Reshaping a minibinder against a FimD/PapC C-terminal domain

A tyrosine sits on one of the target's strands, offering both an aromatic ring to pack against and a hydroxyl for hydrogen bonding. The target is a FimD/PapC C-terminal domain-containing protein from Morganellaceae, and its partner is an 88-residue minibinder. Every structure and binding effect here is computed rather than measured.

Target sequence: MKKGYKLLITLKTPDNKEIPLGAKATMGGDTEYLVSNFNTLYFIADKEKGDIRVTWKQDGNMQQCIIRYDITGTLPTNGIYITKLNCQREI

Starting binder: SRKIDLDLKDLRKAKTPREAIRIAERIVKENGLTMISLMFRKGDRIILYFIITDPKDPSRKMILRVILYDSGGIEVGPVPNYDDIPNN

The two are predicted to dock like this:
């Protein structure tokens, strides 16, 4: 089985607010990656670039934002791609 | 030996991921260490990995795994250091 790309992402939001602990990040698959404290997301991707959808509930309403990542041509640190990325709200 | 040895008694009392992170941060800070938290869900459980490093000696590191079951159980323990961050 092909080994994935280990991403350690610090998320930035347009309003500088912290994404709630436990917000779900996915590109599909059975493992639900969750945003941890300090907007920290660990995610194993099967491609060097793509879109990760982050979703959570706020006051009963679903909220979401999109992370667009591209690690093509970059080198990992100890097998991990460490980066800071914006999580953009969708309309 | 220069291995990290932490008293995990209070961590085993955690009921939520937020509480587990708070308790682990306190233990780690009291011992002069640093921590990164990773979090994912598999089925009926939430899994936390705490990557703990001594800032004065980066070769001193430890990974703690905490498993919180939706039913209310908890498992806490170190994992082998042959992988810095576990695969899926």
């Amino acid at each position: 089985m092909k080994k994935g790309y280990k991403l350690l992402i610090t998320l930035k939001t347009p309003d500088n607010k912290e994404i709630p602990l436990g917000a779900k990040a996915t590109m599909g698959g059975d493992t639900e990656y969750l945003v941890s404290n300090f907007n920290t997301l660990y995610f194993i991707a099967d491609k060097e670039k793509g879109d990760i959808r982050v979703t959570w509930k706020q006051d009963g309403n679903m909220q979401q934002c999109i992370i667009r990542y591209d690690i093509t041509g970059t080198l990992p640190t100890n097998g991990i791609y460490i980066t800071k990325l914006n999580c953009q709200r969708e309309i | 030996s220069r291995k990290i040895d932490l008293d995990l008694k209070d961590l085993r009392k955690a009921k939520t991921p937020r509480e587990a992170i708070r308790i682990a941060e306190r233990i780690v800070k009291e011992n002069g260490l640093t921590m990164i938290s990773l979090m994912f869900r598999k089925g009926d459980r939430i899994i936390l990995y705490f990557i703990i490093t001594d800032p004065k000696d980066p070769s001193r590191k430890m990974i703690l795994r905490v498993i919180l079951y939706d039913s209310g159980g908890i498992e806490v323990g170190p994992v082998p250091n042959y992988d810095d961050i576990p695969n899926n």

That tyrosine, target Y42, meets binder L38 and I85. The binder's first strand pairs with the backbone of target E32, L34 and S36, while its second helix lies against target L21 and N37. All mutations are in the binder, and each candidate is built from and compared with the best design so far, called the reference.

Problem: Binder F40, in the first strand, rests against target Y33. Is binding predicted to be preserved with F to M at position 40?

Solution: Preserved and improved in the prediction, so this candidate becomes the reference. M40 keeps target Y33 and also reaches Y42, probably because a flexible chain fits around these rings more easily than a rigid phenyl group.

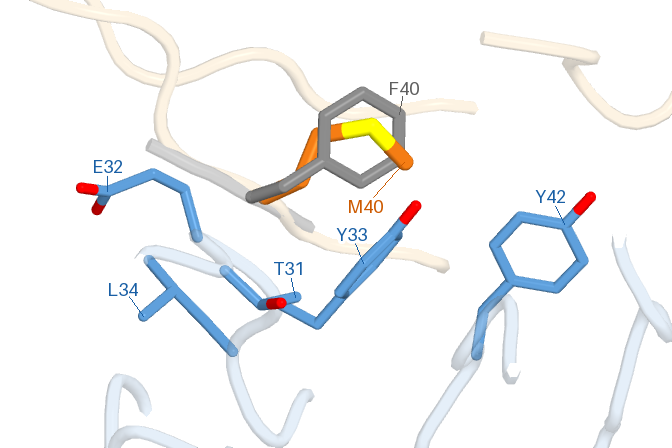
F to M at position 40, with the old side chain gray, the new one orange, and target residues including Y33 and Y42 blue. These views use one predicted model apiece and draw its polar contacts as dashes; the description keeps to bonds found in a majority of the models.

Problem: Binder S37 hydrogen-bonds to target N37 and makes a backbone hydrogen bond with S36, while loop residue P86 packs and bonds with target Y42. If we introduce S to T at position 37 and P to D at position 86, should we expect improvement?

Solution: Yes, improvement is expected, and both mutations carry forward. T37 keeps the backbone bond and adds packing against target S36, D86 meets target I44, and binder Y82 gains target I80. Threonine's preference for strands or a freer loop may help, but neither mutation is tested alone.

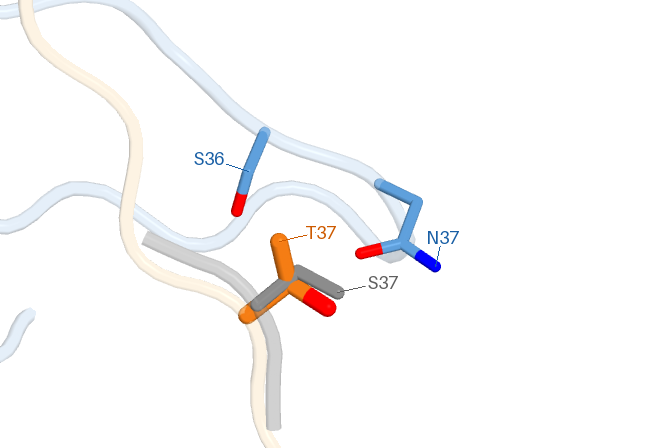
S to T at position 37, beside target S36 and N37.

Problem: Binder R41 pairs backbones with target E32, and D86 touches target I44. Does R to F at position 41, with D to Y at position 86, compromise predicted binding?

Solution: Yes, severely, and the reference stays. The candidate cannot be placed reliably on the target, so no contacts are available to explain the loss.

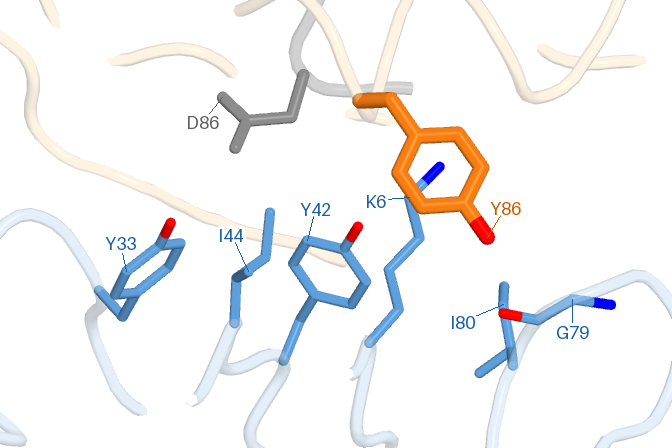
D to Y at position 86, overlaid on the earlier design's pose near target K6, Y33, Y42, I44 and I80.

Problem: In the first strand, binder L38 leans on target Y42, while K42 has no lasting contact. Does modelled binding survive L to F at position 38 and K to N at position 42?

Solution: No, it is greatly reduced, and neither mutation is kept. F38 touches target L8 as well as Y42, and N42 remains unengaged. The ring may be too bulky, or losing the lysine may matter; the contacts do not settle it.

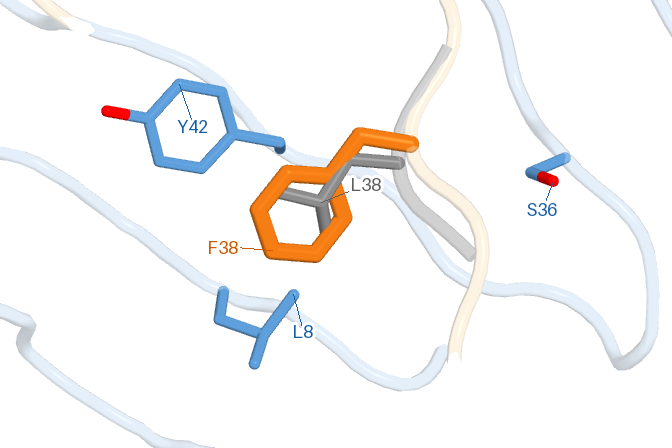
L to F at position 38, with target L8, S36 and Y42.

Problem: Binder E25 hydrogen-bonds from the helix to target N37. Binder M39 nestles against target L21, G22 and L34, pairing backbones with the last. Should we expect a gain from E to F at position 25 and M to K at position 39?

Solution: No, expect a steep decline, so the reference stands. No dependable pose emerges. Placing a charge in a nonpolar patch and removing a hydrogen-bonding group are both plausible costs.

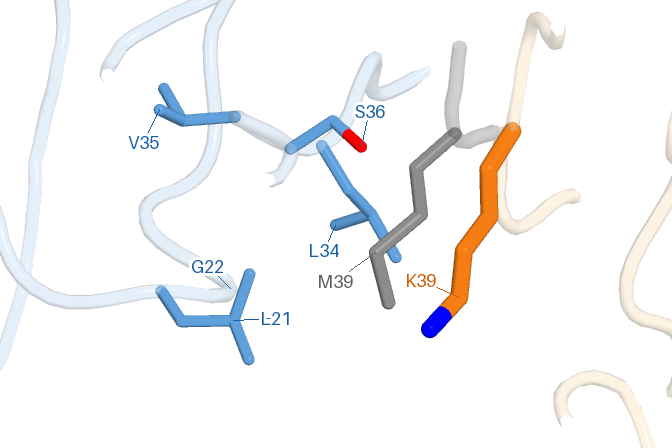
M to K at position 39, near target L21, G22 and L34.

Problem: Binder R41 meets target E32 through their backbones. Does R to F at position 41 alone compromise predicted binding?

Solution: Yes, heavily, even without a mutation at position 86, and it is dropped. F41 retains the backbone bond and lies against target E32 and L34, so lost contacts are no explanation. Arginine's positive charge may suit the acidic E32 better.

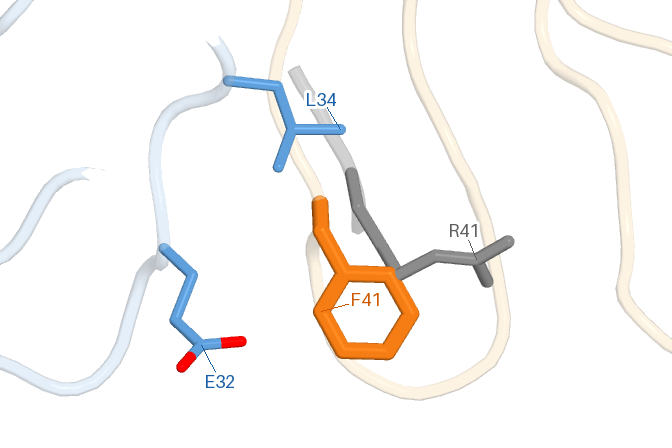
R to F at position 41, beside target E32 and L34.

Problem: Binder I36, in the first strand, only grazes target T40. Is computed binding preserved with I to A at position 36?

Solution: No, it falls sharply, and I36 stays. Alanine makes no persistent target contact. So little contact is lost that isoleucine may matter chiefly by supporting the binder's own strand.

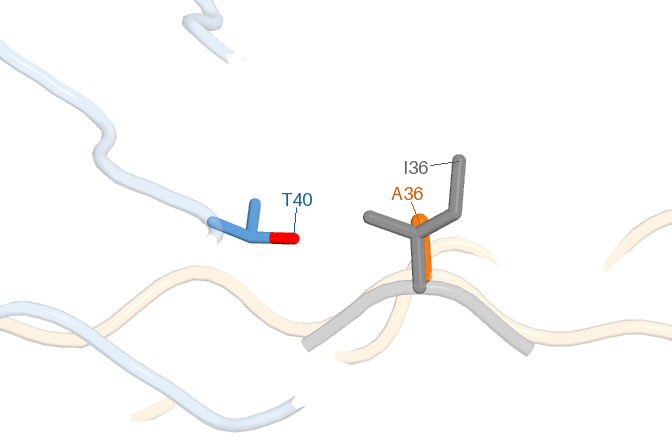
I to A at position 36, with target T40.

Problem: In the binder's loop, Y82 lies against target N78 and I80, and D86 against target I44. If we introduce Y to F at position 82 and D to G at position 86, should the binder improve?

Solution: No, expect no meaningful change, and the reference is retained. F82 keeps only target I80, and G86 has no regular partner. Unless the effects cancel, neither the hydroxyl nor the aspartate side chain seems essential here.

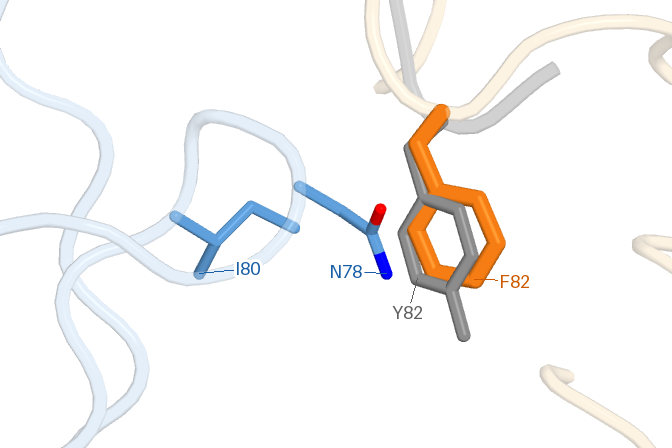
Y to F at position 82, beside target N78 and I80.

Problem: Binder I21 reaches from the helix to target L21, and loop residue I85 touches target Y42. Does I to L at position 21, with I to D at position 85, compromise modelled binding?

Solution: Yes, it does, and the candidate is set aside. The new leucine only brushes the target, and D85 disengages. The pose shifts, creating some strand contacts but separating binder T37 from target S36 and binder M40 from target Y42. Either altered helix packing or a charge beside the tyrosine could be responsible.

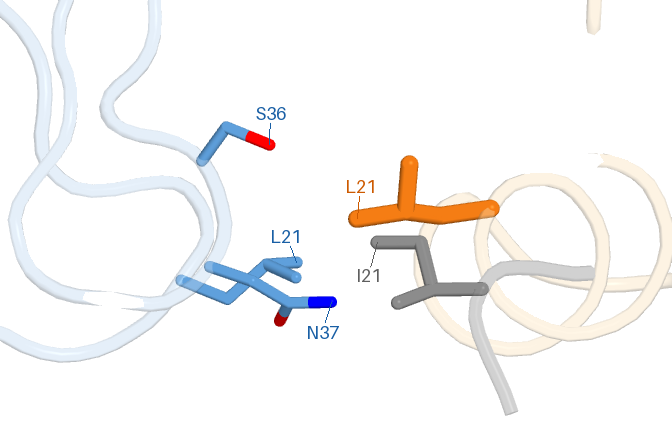
I to L at binder position 21, near target L21, S36 and N37.

Problem: Binder R18, in the helix, covers target L21, while D86 contacts target I44. Is predicted binding preserved with R to M at position 18 and D to W at position 86?

Solution: No, it is much reduced, so both are discarded. M18 still touches target L21. W86 spreads over target K6, Y42 and I80, but binder Y82 loses target N78 and I80. Tryptophan may crowd out Y82, though losing arginine could also hurt.

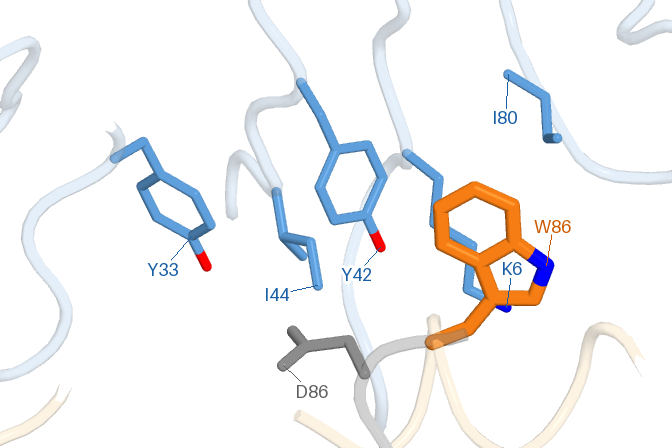
D to W at position 86, among target K6, Y33, Y42, I44 and I80.

Problem: Binder L38 contacts target Y42, while E75, in the fourth strand, has no stable target partner. Should we expect improvement from L to I at position 38 and E to D at position 75?

Solution: Yes, a gain is expected, and this becomes the reference. I38 spans target L8 and Y42, while D75 stays unengaged. Binder T37 gains a hydrogen bond to target N37, and D86 adds target Y33 and Y42. Phenylalanine also reaches L8, so isoleucine's compact, strand-favoring shape is a likelier reason than that contact alone, although D75 may contribute.

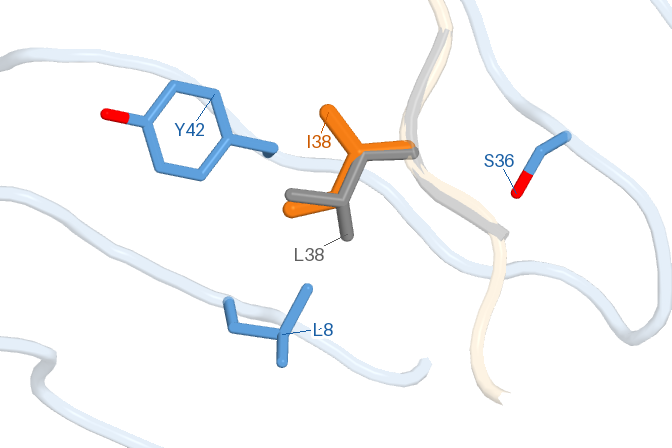
L to I at position 38, with target L8, S36 and Y42.

Problem: Binder I21 now sits against target L21 and N37. Does I to S at position 21 compromise computed binding?

Solution: Yes, greatly, and isoleucine stays. Serine scarcely reaches either partner. Despite new contacts elsewhere, binder R18 loses target L21, E25 loses its bond to target N37, and I38 loses target L8. A small polar residue probably cannot seat the helix against the target's leucine.

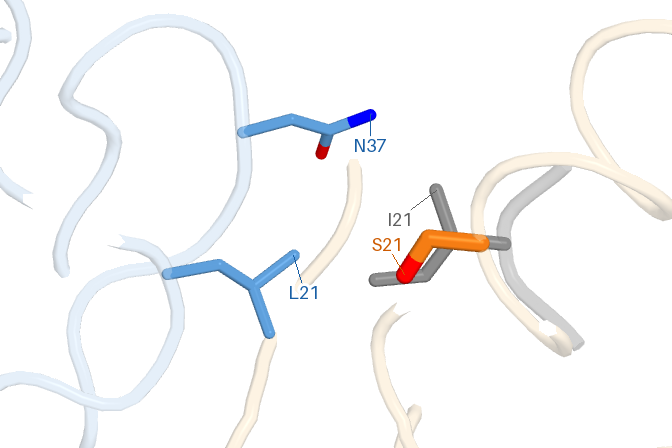
I to S at binder position 21, beside target L21 and N37.

Problem: Binder M40 touches target T31, Y33 and Y42. Binder D86 hydrogen-bonds to target Y33 and packs against Y33, Y42 and I44. Does predicted binding hold with M to F at position 40 and D to P at position 86?

Solution: No, it is reduced, leaving the reference unchanged. F40 reaches only target Y33, and P86 makes only a backbone hydrogen bond with target Y42. This agrees with the earlier preference for methionine, though proline's share is unknown.

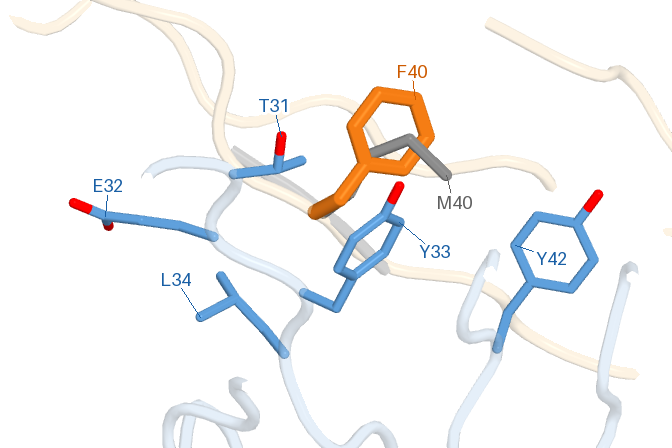
M to F at position 40, near target T31, Y33 and Y42.

Problem: Binder K61, in the third strand, makes no sustained target contact. If we introduce K to E at position 61, should we expect improvement?

Solution: No, expect much the same result, so the mutation is not adopted. E61 just skims target N78, suggesting that this position is too peripheral for its charge to matter much.

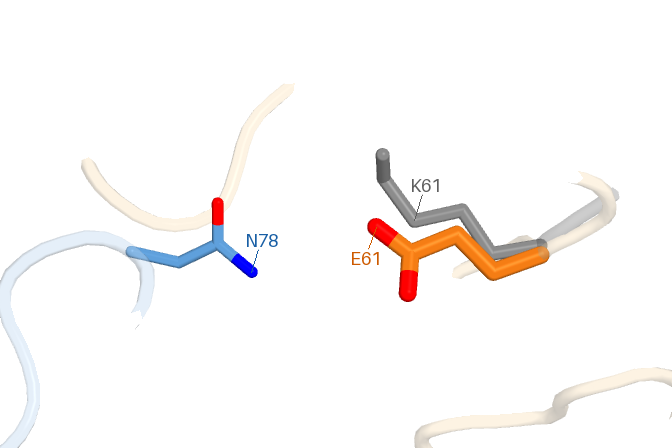
K to E at position 61, with target N78.

Problem: Binder M40 lies across target T31, Y33 and Y42. Does M to Q at position 40 compromise modelled binding?

Solution: No, it roughly matches the reference, which is kept. Q40 lightly touches target E32, Y33, L34 and Y42. Its neighbors M39 and R41 gain packing, while binder D86 loses target Y33. Glutamine is polar but similarly flexible, so shape may count for more than hydrophobicity here.

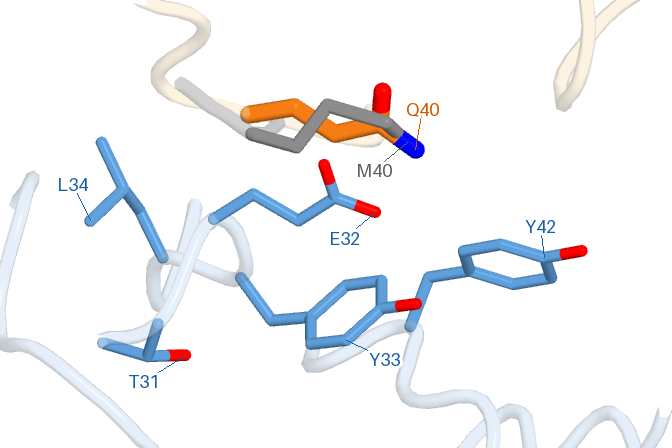
M to Q at position 40, among target T31, E32, Y33, L34 and Y42.

Problem: In the present reference, binder I36 rests on target L8. Is predicted binding preserved with I to A at position 36 in this setting?

Solution: No, it is reduced, and the mutation is left out. A36 loses target L8, and binder D86 loses its packing against target Y33. Alanine fares poorly in both settings, consistent with a supporting role for the larger, branched side chain.

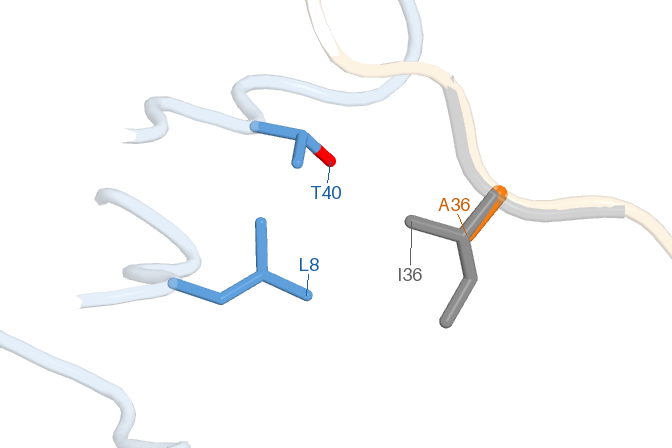
I to A at position 36, beside target L8 and T40.

The best design overall combines S to T at position 37, L to I at position 38, F to M at position 40, E to D at position 75 and P to D at position 86. It is predicted to be far better than the start, with a confidently modelled interface.

Final binder: SRKIDLDLKDLRKAKTPREAIRIAERIVKENGLTMITIMMRKGDRIILYFIITDPKDPSRKMILRVILYDSGGIDVGPVPNYDDIDNN

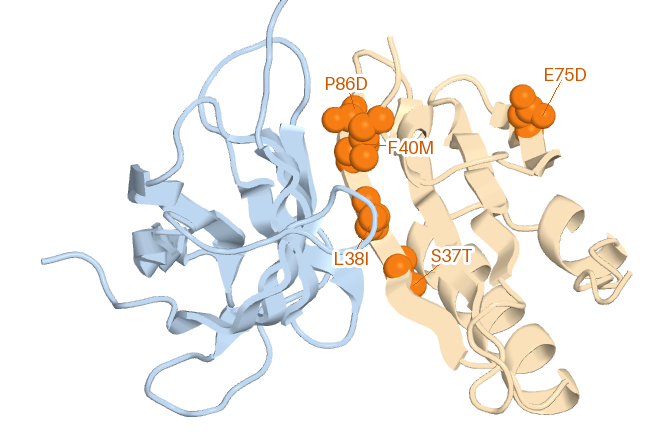
The final complex, with the target pale blue, the binder pale orange and side chains that differ from the start as orange spheres.

The predictions favor a binder strand that pairs with the target's backbone from E32 to S36. Along it, they favor branched residues at positions 36 to 38, with isoleucines facing target L8 and Y42, and methionine at 39 against target L21 and L34. Position 40 suits a flexible, unbranched chain beside target Y33 and Y42, and position 41 suits arginine beside target E32.

Around that strand, the favored helix offers I21 and R18 to target L21, and E25 to target N37. The loop offers an aromatic residue at 82 to target I80, I85 to target Y42, and a small residue at 86. The predictions argue most directly against shrinking positions 21 or 36 and against phenylalanine at 40 or 41. With less certainty, because those mutations come in pairs, they also discourage charges at 39 or 85 and large rings at 38 or 86.